User: What is the target?

Advisor: It is a bacterial HIT domain-containing protein. The site combines a histidine-bearing strand and nearby loops with a largely hydrophobic patch around the N-terminal helix.

User: Here is the target sequence: MESCVFCRIAKGELPASKVFEDASTLAFMDLQSVNPGHALVVVKPHRANIYELDDDLASAVFRTAARVARAVKKAYGCEGVTLLQANEPAGAQTVFHFHIHVLPRWEGDGLALAWPAKNPPREALEEMAAKLRAVI

And here is the starting 63-residue minibinder: PTLRERAKVMTLREIIEALANAETQEDARIAYEFIVKRMGGPTIDAITHFFLVMLYLEEKAKQ

How do they meet?

Advisor: The binder's fourth helix supplies most of the interface, supported by its second and third. All structures and binding effects described here come from computational prediction, not laboratory measurement. Each round is compared with the baseline, the best design so far.

User: What does asparagine in place of the binder's Phe51 do?

Advisor: Predicted affinity is higher. On the fourth helix, phenylalanine rests against target Gln32, whereas asparagine meets target Leu31. Binder Glu59 also gains target Pro15, and binder Asp45 loses target Gln93. A smaller, polar side chain may let the helix settle better. Asn51 joins the baseline.

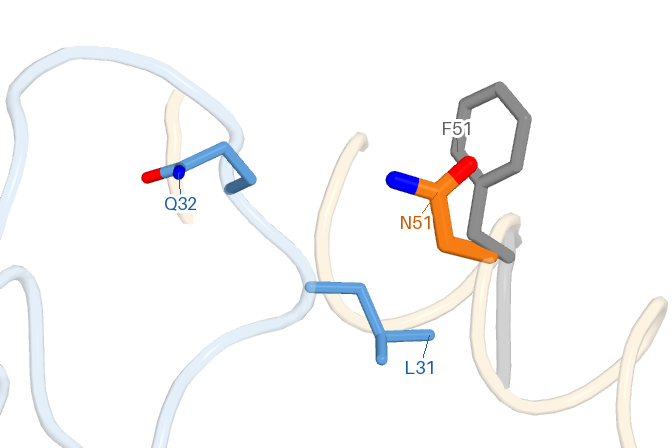
Asparagine (orange) in place of Phe51 (gray), with target Leu31 and Gln32 (blue). These views use one predicted model apiece and draw its polar contacts as dashes; the text counts only contacts that most of the models share.

User: And glutamate in place of Asp45?

Advisor: Predicted affinity is far lower. This fourth-helix aspartate hydrogen-bonds to target Thr94, His99, His101 and the backbone of Val95. Glutamate keeps the histidine bonds but loses those to Val95 and the Thr94 side chain. The charge is identical, so the extra length probably spoils the fit.

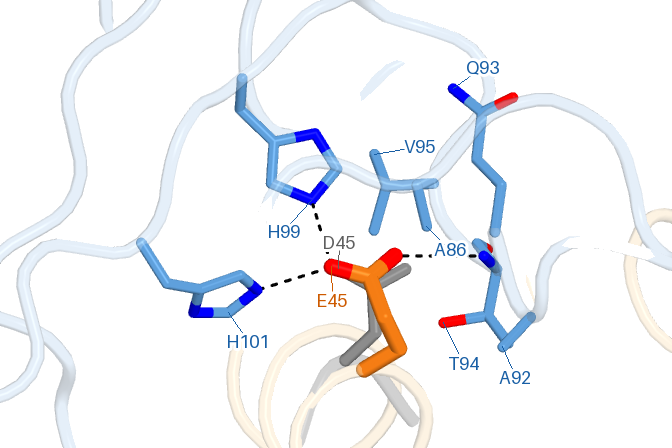
Glutamate in place of Asp45, with target Thr94, Val95, His99 and His101.

User: What about alanine in place of Leu55, with methionine in place of Glu59?

Advisor: The pair gives higher predicted affinity. Late in the fourth helix, Leu55 lies against target Leu14 and Leu31, which alanine only grazes. Glu59 contacts target Pro15, while methionine just brushes it and target Glu13. These lighter contacts do not explain the gain, and neither substitution can be credited alone. Both are carried forward.

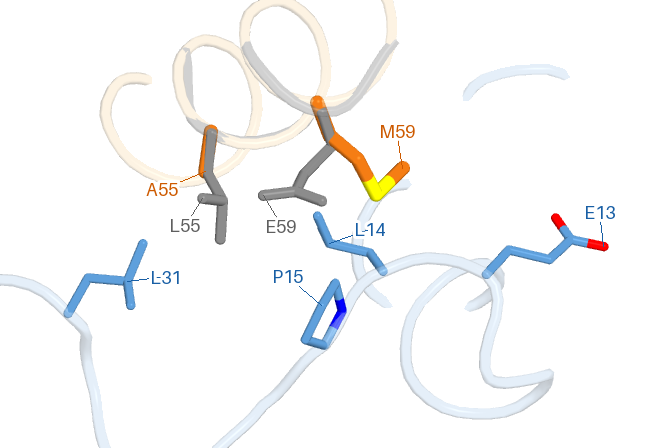
Alanine in place of Leu55 and methionine in place of Glu59, with target Glu13, Leu14, Pro15 and Leu31.

User: How does threonine in place of Leu52 fare?

Advisor: Predicted affinity is lower. From the middle of the fourth helix, leucine nestles among target Val5, Phe6, Ile9, Leu14 and Leu31. Threonine retains only Val5, and seems too short and polar for this hydrophobic pocket.

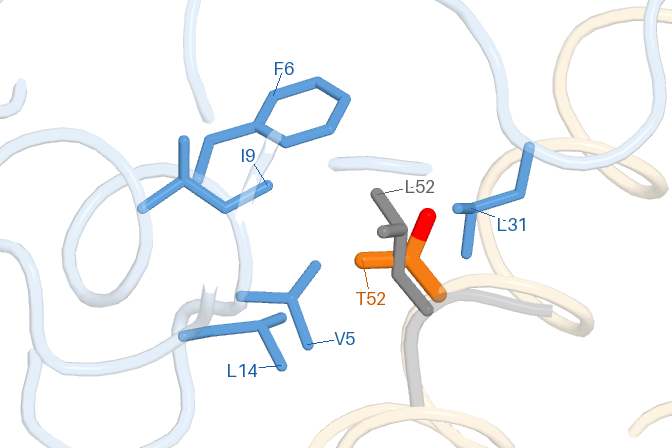
Threonine in place of Leu52, with target Val5, Phe6, Ile9, Leu14 and Leu31.

User: Alanine in place of Asp45?

Advisor: Predicted affinity is much lower, and no reliable binding arrangement emerges. Alanine lacks the carboxylate that bonds to the target's loop and histidines, which suggests that those bonds anchor the binder.

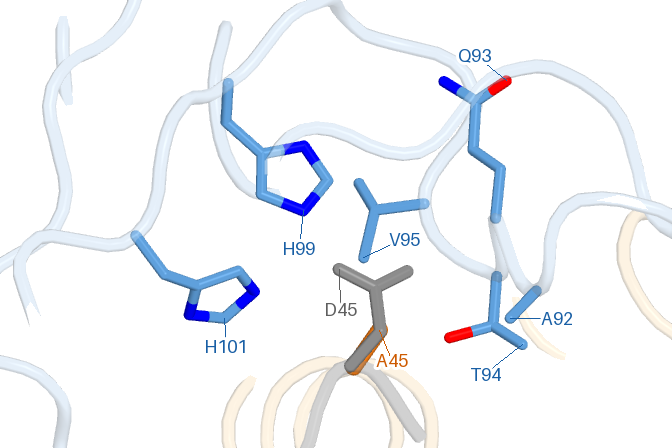
Alanine in place of Asp45, with target Thr94, His99 and His101.

User: What happens with lysine in place of Ala55?

Advisor: Predicted affinity is about the same. Lysine's long chain restores fuller contact with target Leu14 and Leu31, but covering them from here apparently adds little. The baseline keeps alanine.

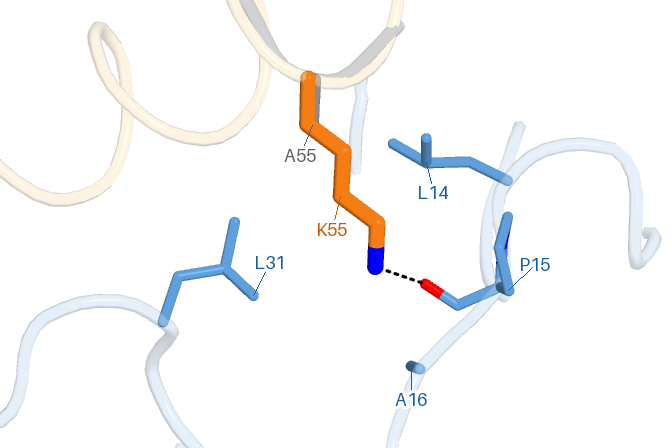
Lysine in place of Ala55, with target Leu14 and Leu31.

User: And isoleucine in place of Ala46?

Advisor: This leaves predicted affinity essentially unchanged. Either residue touches target Thr94 and bonds to it through the binder's backbone, an interaction that needs no particular side chain. Binder His49 gains target Val5 without evident benefit, and Ala46 stays.

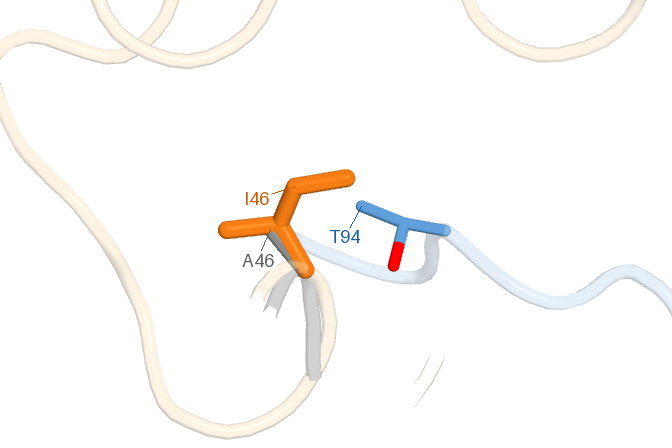
Isoleucine in place of Ala46, with target Thr94.

User: What about aspartate in place of Ala20, plus glutamate in place of Met59?

Advisor: Together they make predicted affinity far lower. Ala20, on the second helix, skims target Ser3, and aspartate also skims target Cys4 and Val5. Glu59 gives up methionine's light touches and finds no lasting partner, while binder Thr48 loses target Phe6. Adding negative charges without partners may be costly, but their effects cannot be separated.

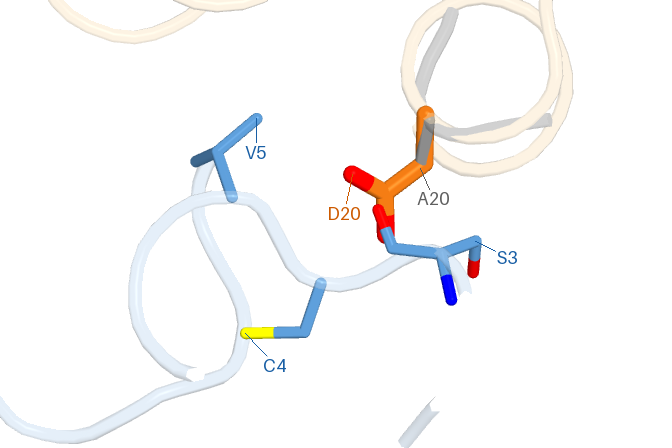
Aspartate in place of Ala20, with target Ser3, Cys4 and Val5.

User: Tryptophan in place of Asp45?

Advisor: Predicted affinity is far lower, with the binder's placement uncertain. A bulky indole cannot reproduce aspartate's bonds to target Thr94, Val95 and the histidines, and probably does not fit between them.

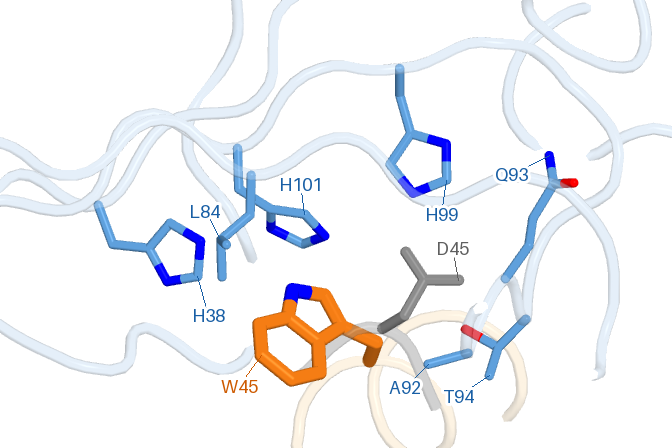
Tryptophan in place of Asp45, with target Thr94, His99 and His101.

User: How about tyrosine in place of Glu17?

Advisor: Predicted affinity holds about level. This second-helix glutamate hardly reaches target Phe96, whereas tyrosine leans against it. Aromatic rings often pair well, but this contact brings no clear advantage and the substitution is not kept.

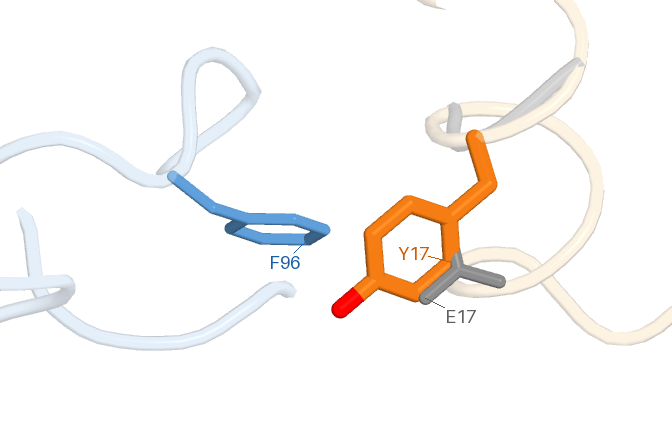
Tyrosine in place of Glu17, with target Phe96.

User: And methionine in place of Leu52?

Advisor: The result is lower predicted affinity. Methionine keeps most of leucine's pocket contacts, trading target Leu14 for Phe28. That trade, or the cost of ordering a more flexible chain, may explain why being hydrophobic is not enough.

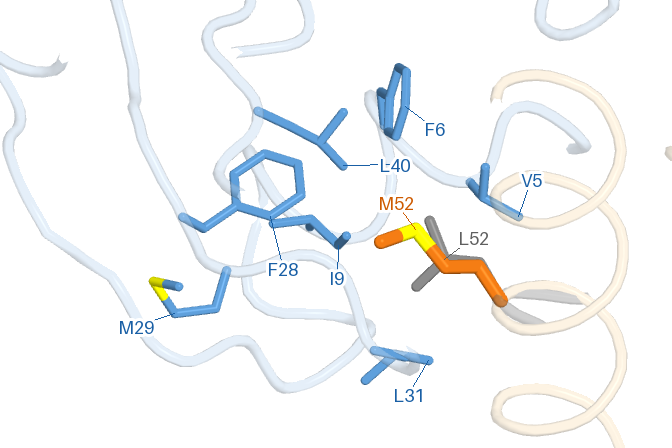
Methionine in place of Leu52, with target Phe6, Ile9, Phe28 and Leu31.

User: What does glutamate in place of Asp45 do on the current baseline?

Advisor: Predicted affinity is again far lower. This time the complex is too uncertain to read contacts from. Aspartate's bonds to the target's loop and histidines seem to depend on its exact reach.

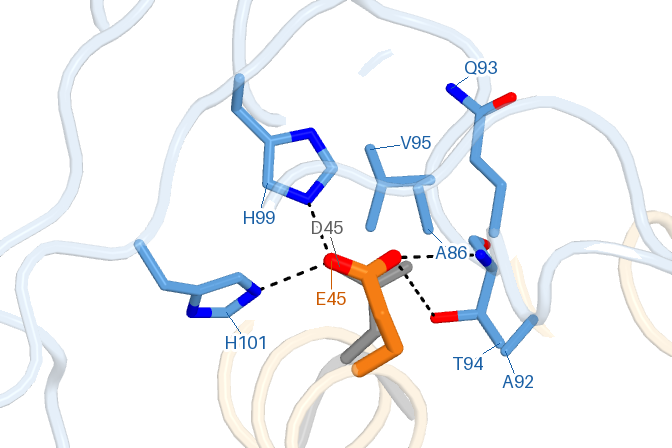
Glutamate in place of Asp45, with target Gln93, Thr94, His99 and His101.

User: Phenylalanine in place of Leu52, together with leucine in place of Tyr56?

Advisor: There is no real change in predicted affinity. Phenylalanine adds target Phe28 and Leu40 but loses Leu14. A helical turn away, Leu56 keeps tyrosine's contacts with target Arg8 and Leu14. Binder Met59 gains target Leu14, while binder Lys60 comes near the similarly charged Arg8. Gains and penalties may cancel, and neither substitution is adopted.

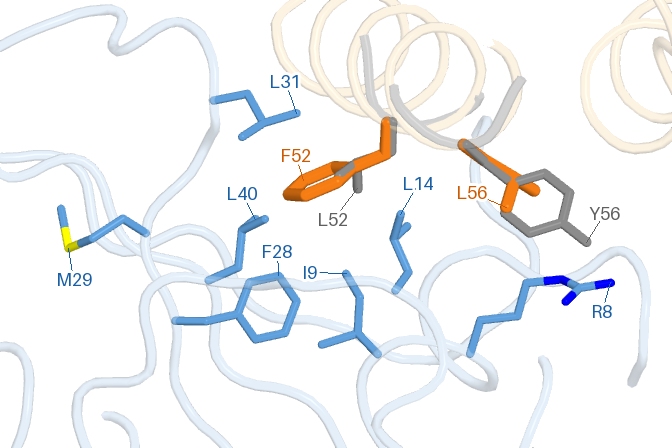
Phenylalanine in place of Leu52 and leucine in place of Tyr56, with target Arg8, Leu14, Phe28 and Leu40.

User: What about asparagine in place of Ile47 and tryptophan in place of Thr48?

Advisor: Predicted affinity is much lower, and the binder has no dependable placement. In the baseline's fourth helix, Ile47 touches target Gln32, while Thr48 sits against target Phe6 and Leu40 and hydrogen-bonds to Asp30. Tryptophan may overcrowd that space, though losing isoleucine could also matter.

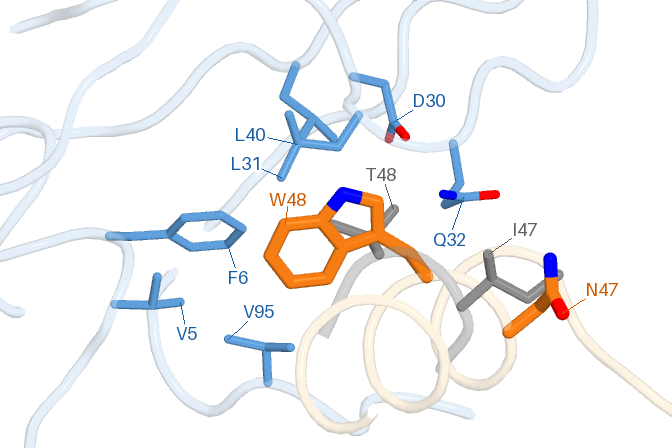
Asparagine in place of Ile47 and tryptophan in place of Thr48, with target Phe6, Asp30, Gln32 and Leu40.

User: Phenylalanine in place of Leu12?

Advisor: This round gives far lower predicted affinity. Both side chains meet target Pro89 from the second helix, so the contacts do not explain the drop.

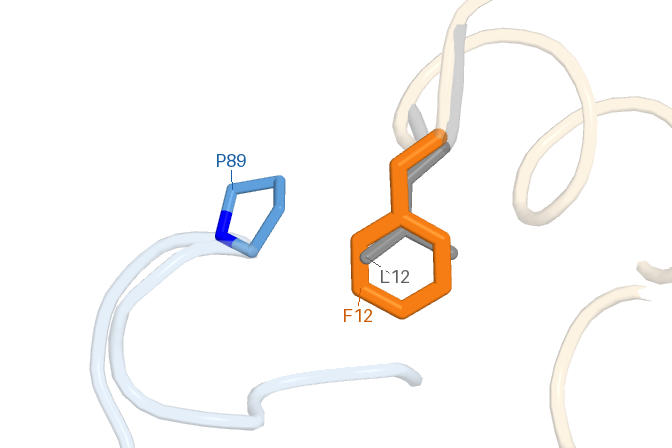
Phenylalanine in place of Leu12, with target Pro89.

User: And proline in place of Ala20, with leucine in place of Asp45?

Advisor: Predicted affinity is far lower, with no trustworthy model of the complex. Leucine cannot make aspartate's side-chain hydrogen bonds, and proline may distort the second helix near target Ser3. Earlier rounds suggest that losing Asp45 would suffice, but this one does not isolate it.

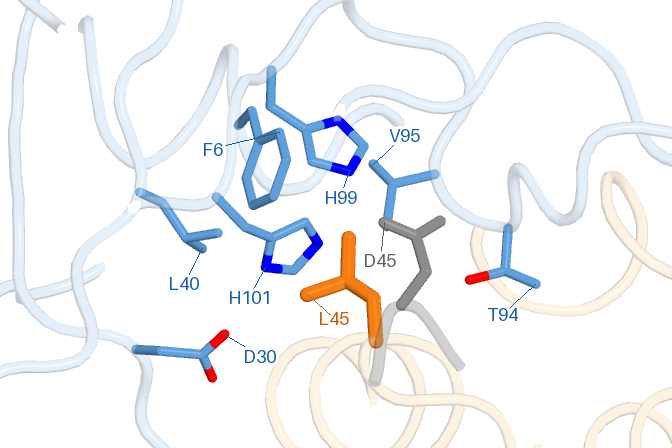
Leucine in place of Asp45, with target Thr94, Val95, His99 and His101.

User: How does tryptophan in place of Leu52 fare?

Advisor: Predicted affinity is higher. Tryptophan keeps all of leucine's partners, including target Leu14, which threonine, methionine and phenylalanine lose. It also reaches target Ala16 and Phe28 and hydrogen-bonds to target Asp30. Elsewhere, binder Thr48 gains target His101 and binder Met59 gains target Leu14, while binder Ala46 loses its packing against target Thr94. The indole plausibly suits a hydrophobic pocket with an acidic edge. Trp52 enters the baseline.

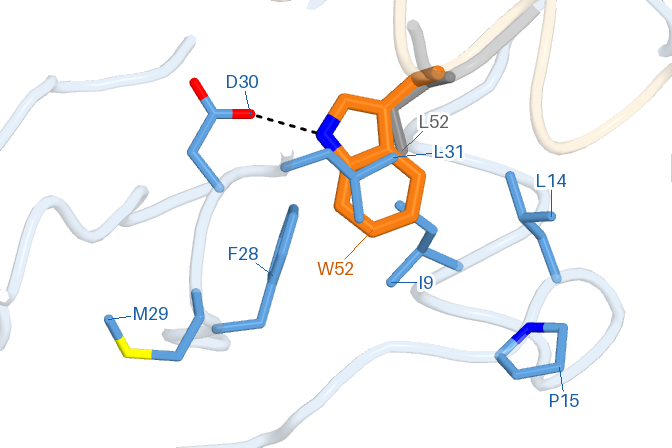
Tryptophan in place of Leu52, with target Ile9, Leu14, Phe28, Asp30 and Leu31.

User: Which design is best overall?

Advisor: The one carrying Asn51, Trp52, Ala55 and Met59. Its predicted affinity is far higher than the starting design's, and its interface is confidently modelled.

Its sequence is: PTLRERAKVMTLREIIEALANAETQEDARIAYEFIVKRMGGPTIDAITHFNWVMAYLEMKAKQ

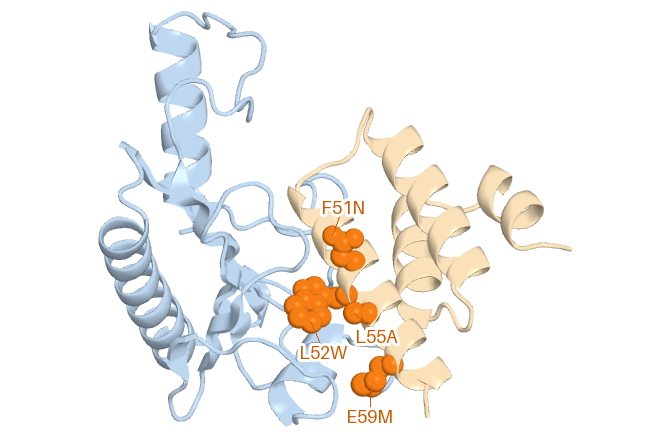
The final complex, with the target pale blue, the binder pale orange and the substituted side chains as orange spheres.

User: So what does this target want from a binder?

Advisor: The predictions favor a helix with aspartate at 45, bonding to target Thr94, Val95, His99 and His101, and tryptophan at 52, filling the hydrophobic pocket and bonding to target Asp30. Between them, the small, polar Thr48 appears worth keeping, though it is changed only in a pair. They also prefer asparagine at binder position 51 and leucine at 12 over phenylalanine, and favor Ala55 with Met59.

Extra bulk at binder positions 17, 46 and 55 brings no predicted gain. The predictions argue against replacing Asp45, even with glutamate, against threonine or methionine at 52, and against pairing Asp20 with Glu59 or Asn47 with Trp48.